The target is the TipAS antibiotic-recognition domain protein from Terricaulis silvestris.

Target sequence: MSGGQARLMALVEKNYTAEQRQKMQQLPRQEELRINAGWDSLFEDIAKLGPDPDTRSAKAQELGKRAHALLKDFSQGDAGIFTSAVAMNRDIARDPDLARLRGQEYWPFIDKVLTDLKLIDRA

Starting binder sequence: PKRELTDEELRELIRELLEVNPGFYYRKYMKYVDRGVDPEILKRVFDIPFEMPDVDDVEEIVREVRRRFR

Structure prediction before any mutation:
């Protein structure tokens, strides 16, 4: 995966303003650890649904609401950062090399669930 | 002269990259830029985990970084 860092940084510059990137740096380390652990736990629970899970089930909606809360925590309540984080994950999922990164295989499921719940805008 | 990562900094960075989701990689990159590490050295170090995606052993990745920078 040559140049993966460069592609990832280009997506950061595309999706976040300089001011948003500065605010993202202010997230406390303890919050980063908690949010990261929350994503890992969520990915594990999504994996337990097996292949091709029902995105409209009560369980899927529960998992989607957990993803929504994690995105809110990541954004520190900033609606612009929240929107940019969704766009960032969508761009990563479209890149075959970046989509192999930790947990990114579950983003299409999360995206569909959040879209169906009307918690994020349609792609 | 260009500031490089210390051995301890390199181990910590590699550990962090193995432990966090990609949404946090920018924060890790900027942490060391803010400490004065040469951005070109950082870019090359950051690419190594992308090139070794199945390796989860910090010391194995550190050895490869050291090999490439010698």
């Amino acid at each position: 995966m040559s140049g993966g860092q460069a592609r990832l940084m280009a997506l950061v510059e595309k999706n976040y303003t300089a001011e948003q990137r500065q605010k993202m740096q202010q997230l406390p380390r303890q919050e980063e650890l908690r949010i990261n652990a929350g994503w890992d736990s969520l990915f594990e629970d999504i994996a337990k649904l097996g292949p091709d899970p029902d995105t409209r089930s009560a369980k899927a909606q529960e998992l989607g609401k957990r993803a929504h809360a994690l995105l809110k925590d990541f954004s520190q309540g900033d609606a612009g950062i929240f929107t940019s984080a969704v766009a960032m994950n969508r761009d990563i999922a479209r890149d075959p090399d970046l989509a192999r990164l930790r947990g990114q295989e579950y983003w299409p499921f999360i995206d569909k669930v959040l879209t169906d719940l009307k918690l994020i805008d349609r792609a | 002269p260009k500031r490089e990562l210390t051995d301890e900094e390199l181990r910590e960075l590699i550990r962090e990259l193995l432990e966090v989701n990609p949404g946090f990689y920018y924060r890790k990159y900027m942490k060391y830029v803010d400490r004065g590490v040469d951005p070109e050295i950082l870019k090359r170090v950051f690419d190594i985990p992308f090139e070794m995606p199945d390796v989860d052993d910090v010391e194995e990745i550190v050895r490869e970084v050291r090999r490439r920078f010698r």

All structures and binding effects described here are predictions, not measurements.

Round 1 changes the binder's Glu19 to Asp, Phe24 to Asn and Arg27 to Tyr. Predicted binding is far worse than for the starting design, which remains the template, the best design so far. In helix 2, Phe24 lies against target Glu32, Ile35, Asn36 and Phe74, while Arg27 forms a salt bridge with Glu32. No reliable complex emerges, plausibly because both a hydrophobic anchor and a charge pair are removed.

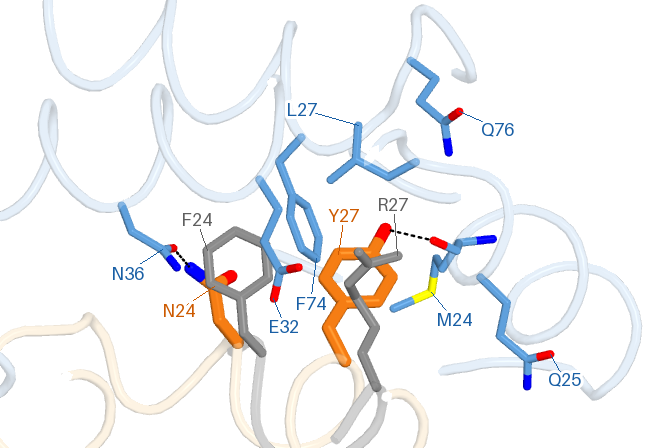
Arg27 to Tyr and Phe24 to Asn near target Glu32, Asn36 and Phe74, with old side chains gray, new ones orange and target residues blue. These views use one predicted model apiece and draw its polar contacts as dashes; only those that persist from model to model count as bonds in the text.

Round 2 changes Arg27 to Lys, Lys43 to Ala and Phe50 to Tyr. Estimated affinity is lower than the template's. Lys27 keeps the salt bridge but, of arginine's hydrogen bonds to the backbone of target Met24, Gln25 and Leu27, retains only the last. In helix 3, Ala43 only grazes target Gln5, and Tyr50 loses contact with Met1 and Gln5. Any of these losses could contribute.

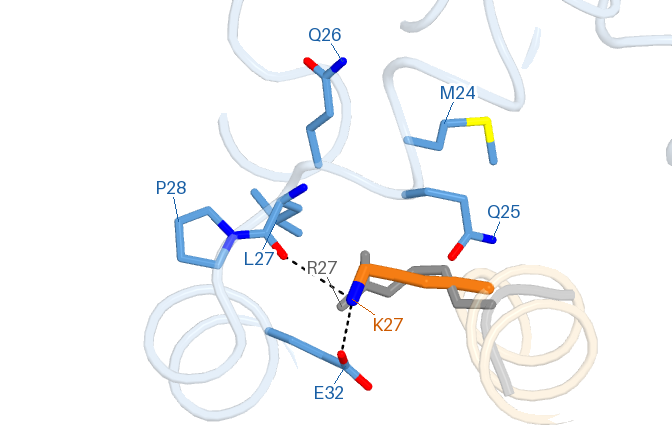
Arg27 to Lys beside target Met24, Gln25, Leu27 and Glu32.

With Arg27 to His, Lys28 to His and Pro53 to Glu in round 3, modelled binding comes out far weaker. The complex cannot be placed with confidence. Histidine is short and mostly uncharged, so it probably replaces neither salt bridge to target Glu32. The loop proline that rests on target Arg100 is also gone.

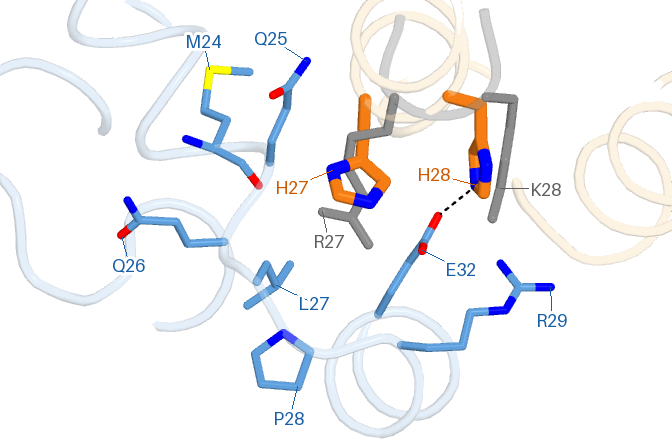
Arg27 to His and Lys28 to His near target Arg29 and Glu32.

Round 4 pairs Arg27 to Lys with Met30 to Tyr. The model says this weakens the interface. Position 30, in helix 2, leaves target Gln25 to touch Met9 and hydrogen-bond to Glu13. These gains may not offset the two backbone hydrogen bonds that Lys27 again gives up.

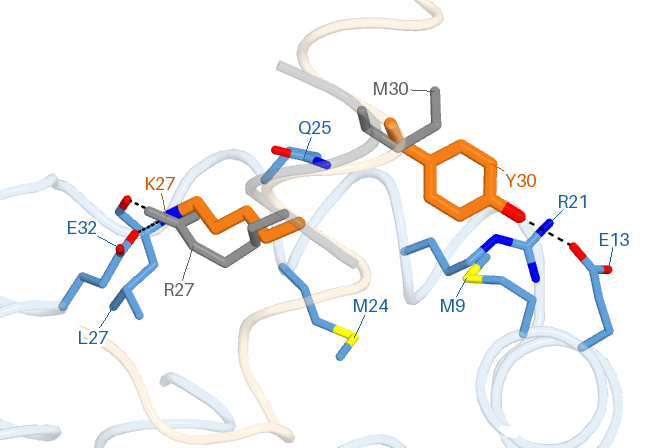
Arg27 to Lys and Met30 to Tyr with target Met9, Glu13, Gln25 and Glu32.

Round 5 changes Tyr26 to Phe and Arg27 to Glu. Predicted binding is judged far worse, and no dependable arrangement is found. Tyr26, which lies against target Met9, Val12, Arg21 and Gln25, loses only a hydroxyl. The likelier cause is a negative charge placed opposite target Glu32.

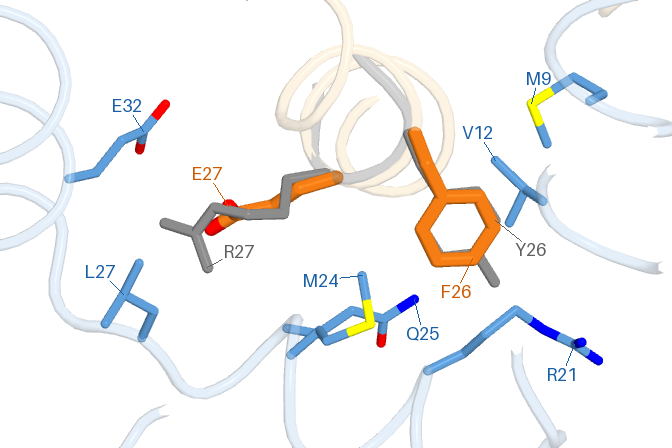
Arg27 to Glu and Tyr26 to Phe with target Met9, Val12 and Glu32.

Round 6 changes Leu18 to Met, Asn21 to Asp and Phe50 to Ile. Affinity is estimated to be far lower. Leu18 in helix 1 bonds to target Arg102 through the backbone, loop residue Asn21 hydrogen-bonds to target Asn36, and Phe50 spans target Met1, Gly4, Gln5, Leu98 and Leu101. Isoleucine may be too short for that span, but without a reliable complex the cause stays open.

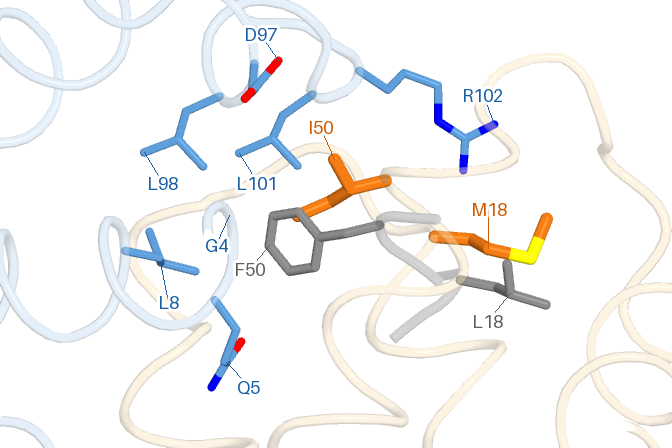
Phe50 to Ile and Leu18 to Met near target Gln5, Leu98, Leu101 and Arg102.

With Val20 to Ser, Pro22 to Val and Phe50 to Tyr in round 7, computed binding comes out stronger, and this variant becomes the template. Ser20 largely releases target Asn36, while Val22, at the start of helix 2, reaches target Ile92 and Gln104. Tyr50 hydrogen-bonds to target Gln5, and binder Asn21 now meets target Trp39. Tyr50 lacks that bond in round 2, so its value may depend on the accompanying changes.

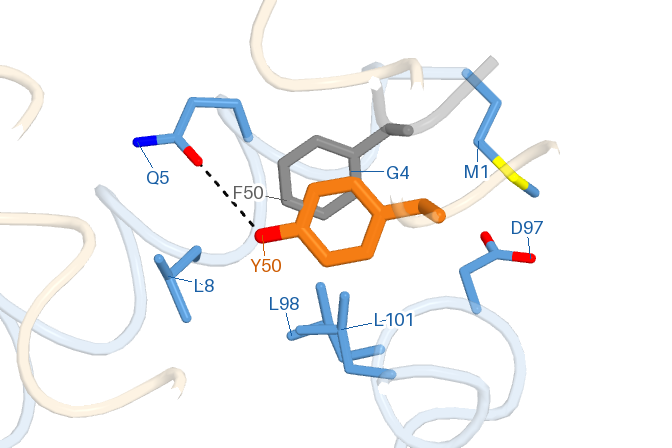
Phe50 to Tyr among target Gly4, Gln5, Leu98 and Leu101.

Round 8 combines Met30 to Tyr with Lys43 to Ala. The model says the interface stays about as strong, and the template is retained. Tyr30 exchanges a marginal contact with target Gln25 for packing on Met9, while Ala43 withdraws from target Gln5. The effects may be small or may cancel.

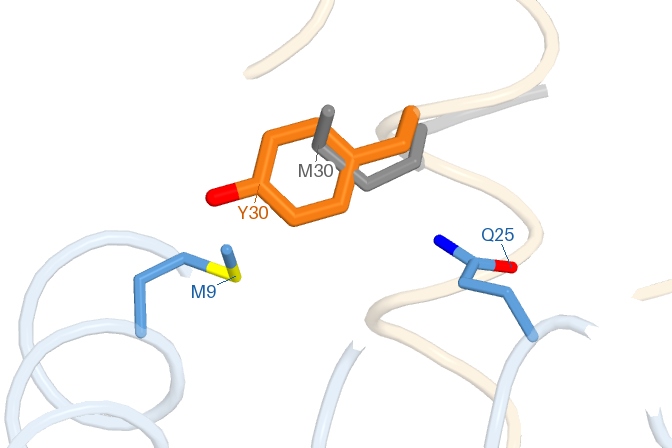
Met30 to Tyr with target Met9 and Gln25.

Round 9 changes Glu16 to Leu and Glu51 to Arg. Predicted binding is far worse. Leu16, in helix 1, cannot keep the salt bridge to target Arg29, although binder Glu19 takes it over. Arg51, in helix 3, only brushes target Met1 and Ser2, and neighboring Tyr50 loses its hold on target Gln5. That disturbance may be the greater cost.

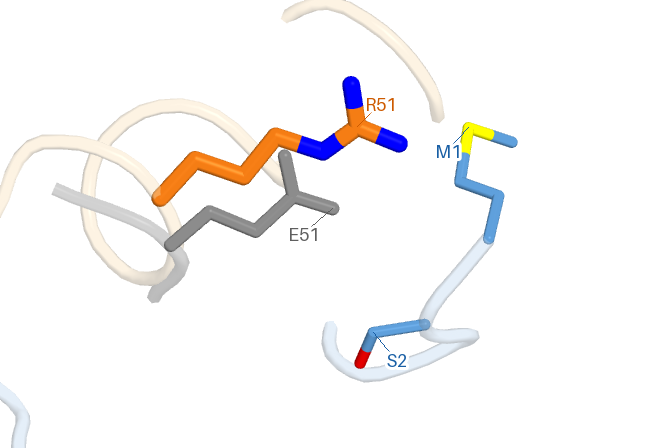
Glu51 to Arg near target Met1 and Ser2.

Round 10 changes Ser20 to Ala and Phe46 to Tyr. Estimated affinity falls below the template's. Ala20 gains a backbone hydrogen bond to target Arg102, and Tyr46, in helix 3, lies against target Gln5 as phenylalanine does. However, binder Asp47 loses target Gly3 and Tyr50 loses its hydrogen bond to Gln5, suggesting that helix 3 sits less well.

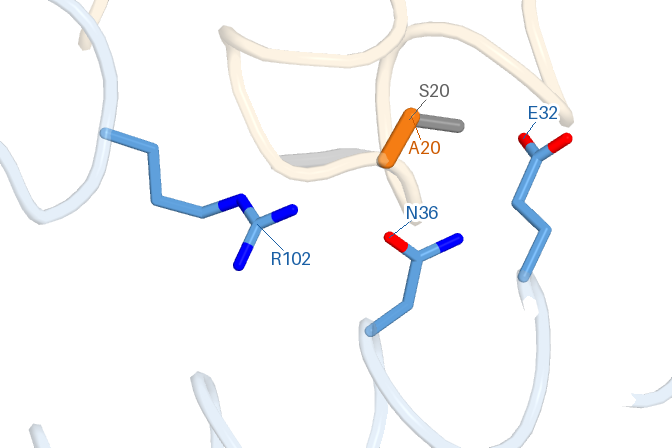
Ser20 to Ala with target Glu32, Asn36 and Arg102.

With Ser20 to His and Phe24 to Asn in round 11, modelled binding comes out far weaker. As in round 1, no credible complex forms. Ser20 contributes little contact, whereas Phe24 covers target Leu27, Ile35 and Phe74, a nonpolar patch that a small amide probably suits poorly.

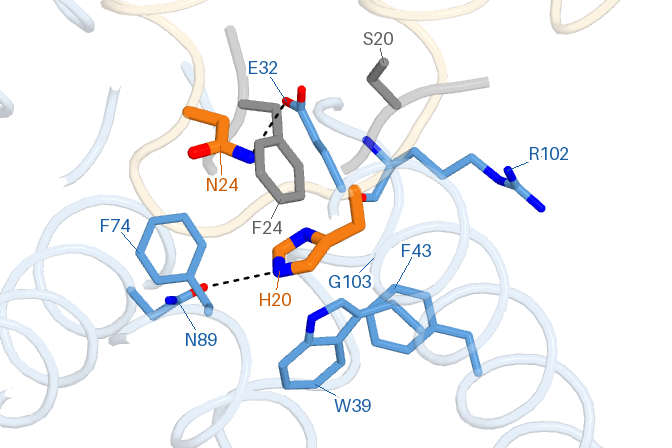
Phe24 to Asn and Ser20 to His near target Glu32, Trp39 and Phe74.

Round 12 changes Phe24 to Leu and Tyr50 to His. The model says the interface is greatly weakened and finds no convincing placement. Leucine keeps position 24 hydrophobic, so ring size or shape may matter there too. Alternatively, the smaller, polar histidine may cover target Leu98 and Leu101 poorly.

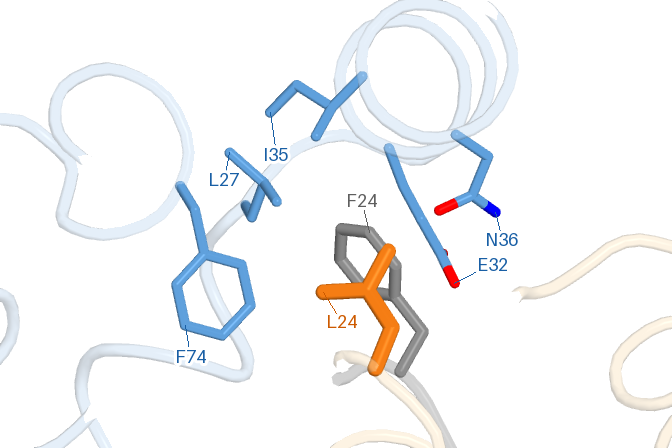
Phe24 to Leu among target Leu27, Ile35 and Phe74.

Round 13 changes Lys28 to Tyr and Tyr50 to Phe. Predicted binding is judged equivalent, so the template stands. Tyr28 replaces the salt bridge to target Glu32 with a hydrogen bond and packing, and removes a positive charge near target Arg29. Phe50 loses target Gln5 but gains Met1. Neither the charge at 28 nor the hydroxyl at 50 appears essential.

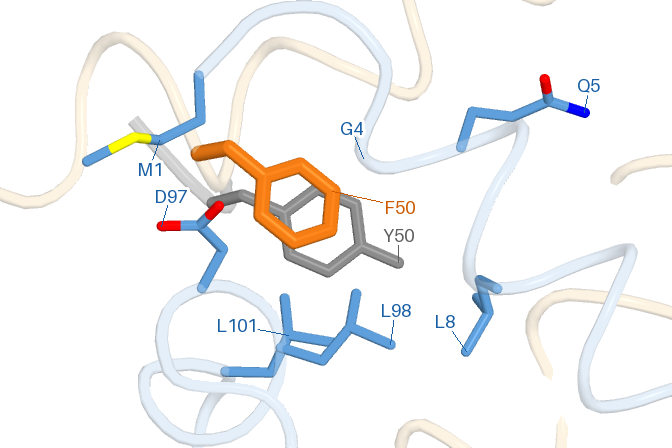
Tyr50 to Phe with target Met1, Gln5, Leu98 and Leu101.

Round 14 pairs Met30 to Tyr with Pro49 to Ile. Affinity is estimated to be far higher, and the variant becomes the template. Tyr30 again meets target Met9, and binder Arg27 gains hydrogen bonds to target Gln25. Ile49 makes no lasting target contact. Since Tyr30 brings no net gain in round 8, removing a proline from helix 3 may help by steadying the helix, though the contacts cannot establish this.

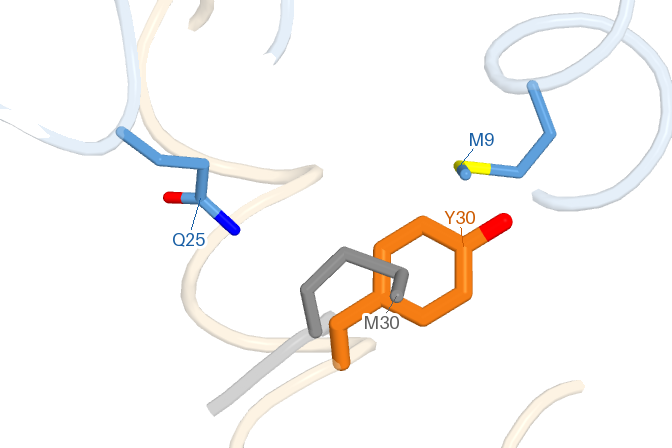
Met30 to Tyr shown with target Met9 and Gln25.

With Arg27 to Lys and Lys43 to Ala in round 15, computed binding comes out stronger, and both changes enter the template. Lys27 keeps the salt bridge to target Glu32 and the packing on Gln25 but loses arginine's hydrogen bonds. Ala43 still touches target Gln5. The contacts do not explain the gain. Both changes also appear in the weaker round 2 variant, so their effect seems to depend on the surrounding sequence.

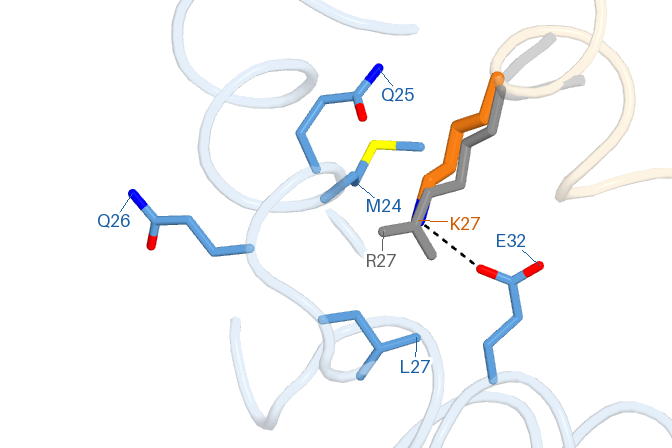
Arg27 to Lys near target Gln25, Leu27 and Glu32.

Round 16 changes Asp47 to Ser and Tyr50 to Thr. The model says the interface is much weaker. Asp47 hydrogen-bonds to the backbone of target Gly3, Gly4 and Gln5 at the start of a helix, where free amide groups suit a carboxylate. Ser47 makes only glancing contact, and Thr50 retains only target Leu101. Both shorter side chains probably loosen the grip on the target's N-terminus.

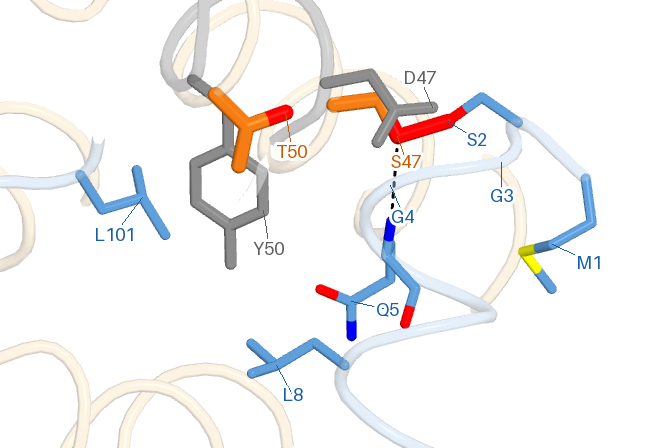
Asp47 to Ser and Tyr50 to Thr with target Met1 through Gln5 and Leu101.

Round 17 changes Ala43 to Ile and Phe46 to Tyr. Predicted binding is far worse. Ile43 adds contact with target Ala6 and Tyr46 with target Met9, but binder Tyr26 and Tyr30 lose Met9, and binder Tyr29 loses target Gln5. The added bulk may displace helix 2 from this surface.

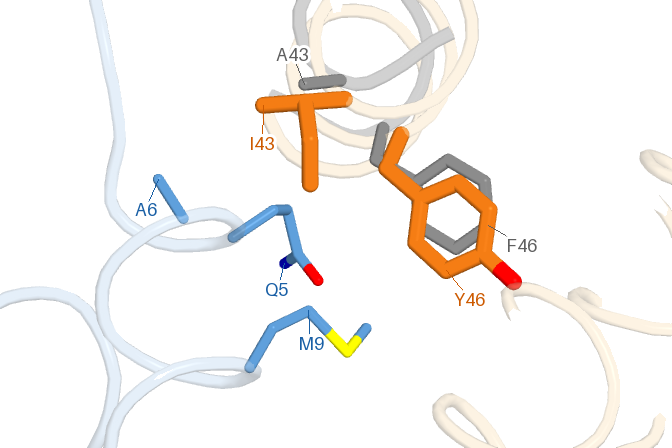
Ala43 to Ile and Phe46 to Tyr with target Gln5, Ala6 and Met9.

Round 18 changes Tyr26 to Gln, Tyr29 to Phe and Phe46 to Tyr. Estimated affinity is lower than the template's. Gln26 keeps target Met9 and Val12 but loses Met24, while Phe29 and Tyr46 preserve their contacts. Binder Asp47 loses target Met1 and Gly3. Tyr46 appears in three weaker variants, which makes it suspect, although it is never tested alone.

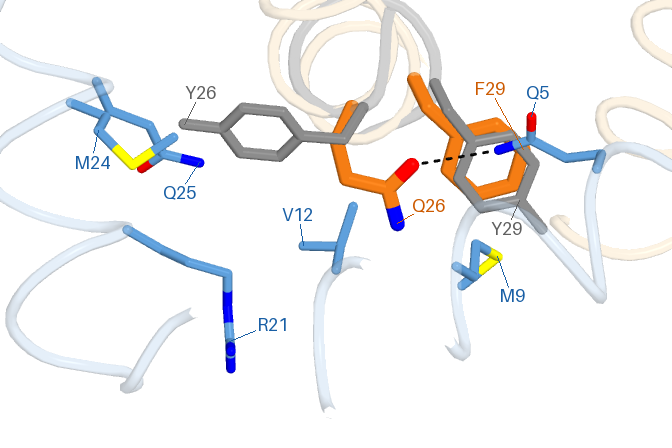
Tyr26 to Gln and Tyr29 to Phe with target Gln5, Met9, Val12 and Met24.

The best design is the round 15 template, predicted to bind far better than the start through a confidently modelled interface. It carries Val20 to Ser, Pro22 to Val, Arg27 to Lys, Met30 to Tyr, Lys43 to Ala, Pro49 to Ile and Phe50 to Tyr.

Final binder sequence: PKRELTDEELRELIRELLESNVGFYYKKYYKYVDRGVDPEILARVFDIIYEMPDVDDVEEIVREVRRRFR

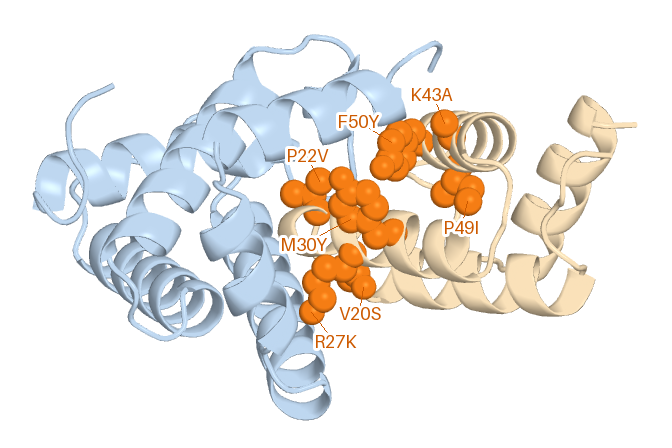
The final complex, with the target pale blue, the binder pale orange and side chains that differ from the start as orange spheres.

The predictions favor two gripping regions on the binder. Helix 2 offers Phe24 to the patch around target Ile35 and Phe74, Lys or Arg at 27 to target Glu32, and tyrosines at 25, 26, 29 and 30 to the surface around target Leu8 and Met9. Val22 reaches target Ile92. Helix 3 offers Asp47 to the target's N-terminal backbone and Tyr or Phe at 50 to target Gly4 and Leu101, alongside Ala43, Phe46, Ile49 and Glu51.

Because the changes come in groups, individual preferences remain inferences. The predictions argue against smaller side chains at 24, 47 or 50, loss of the positive charge at 27, arginine at 51, and Tyr46, especially together with Ile43.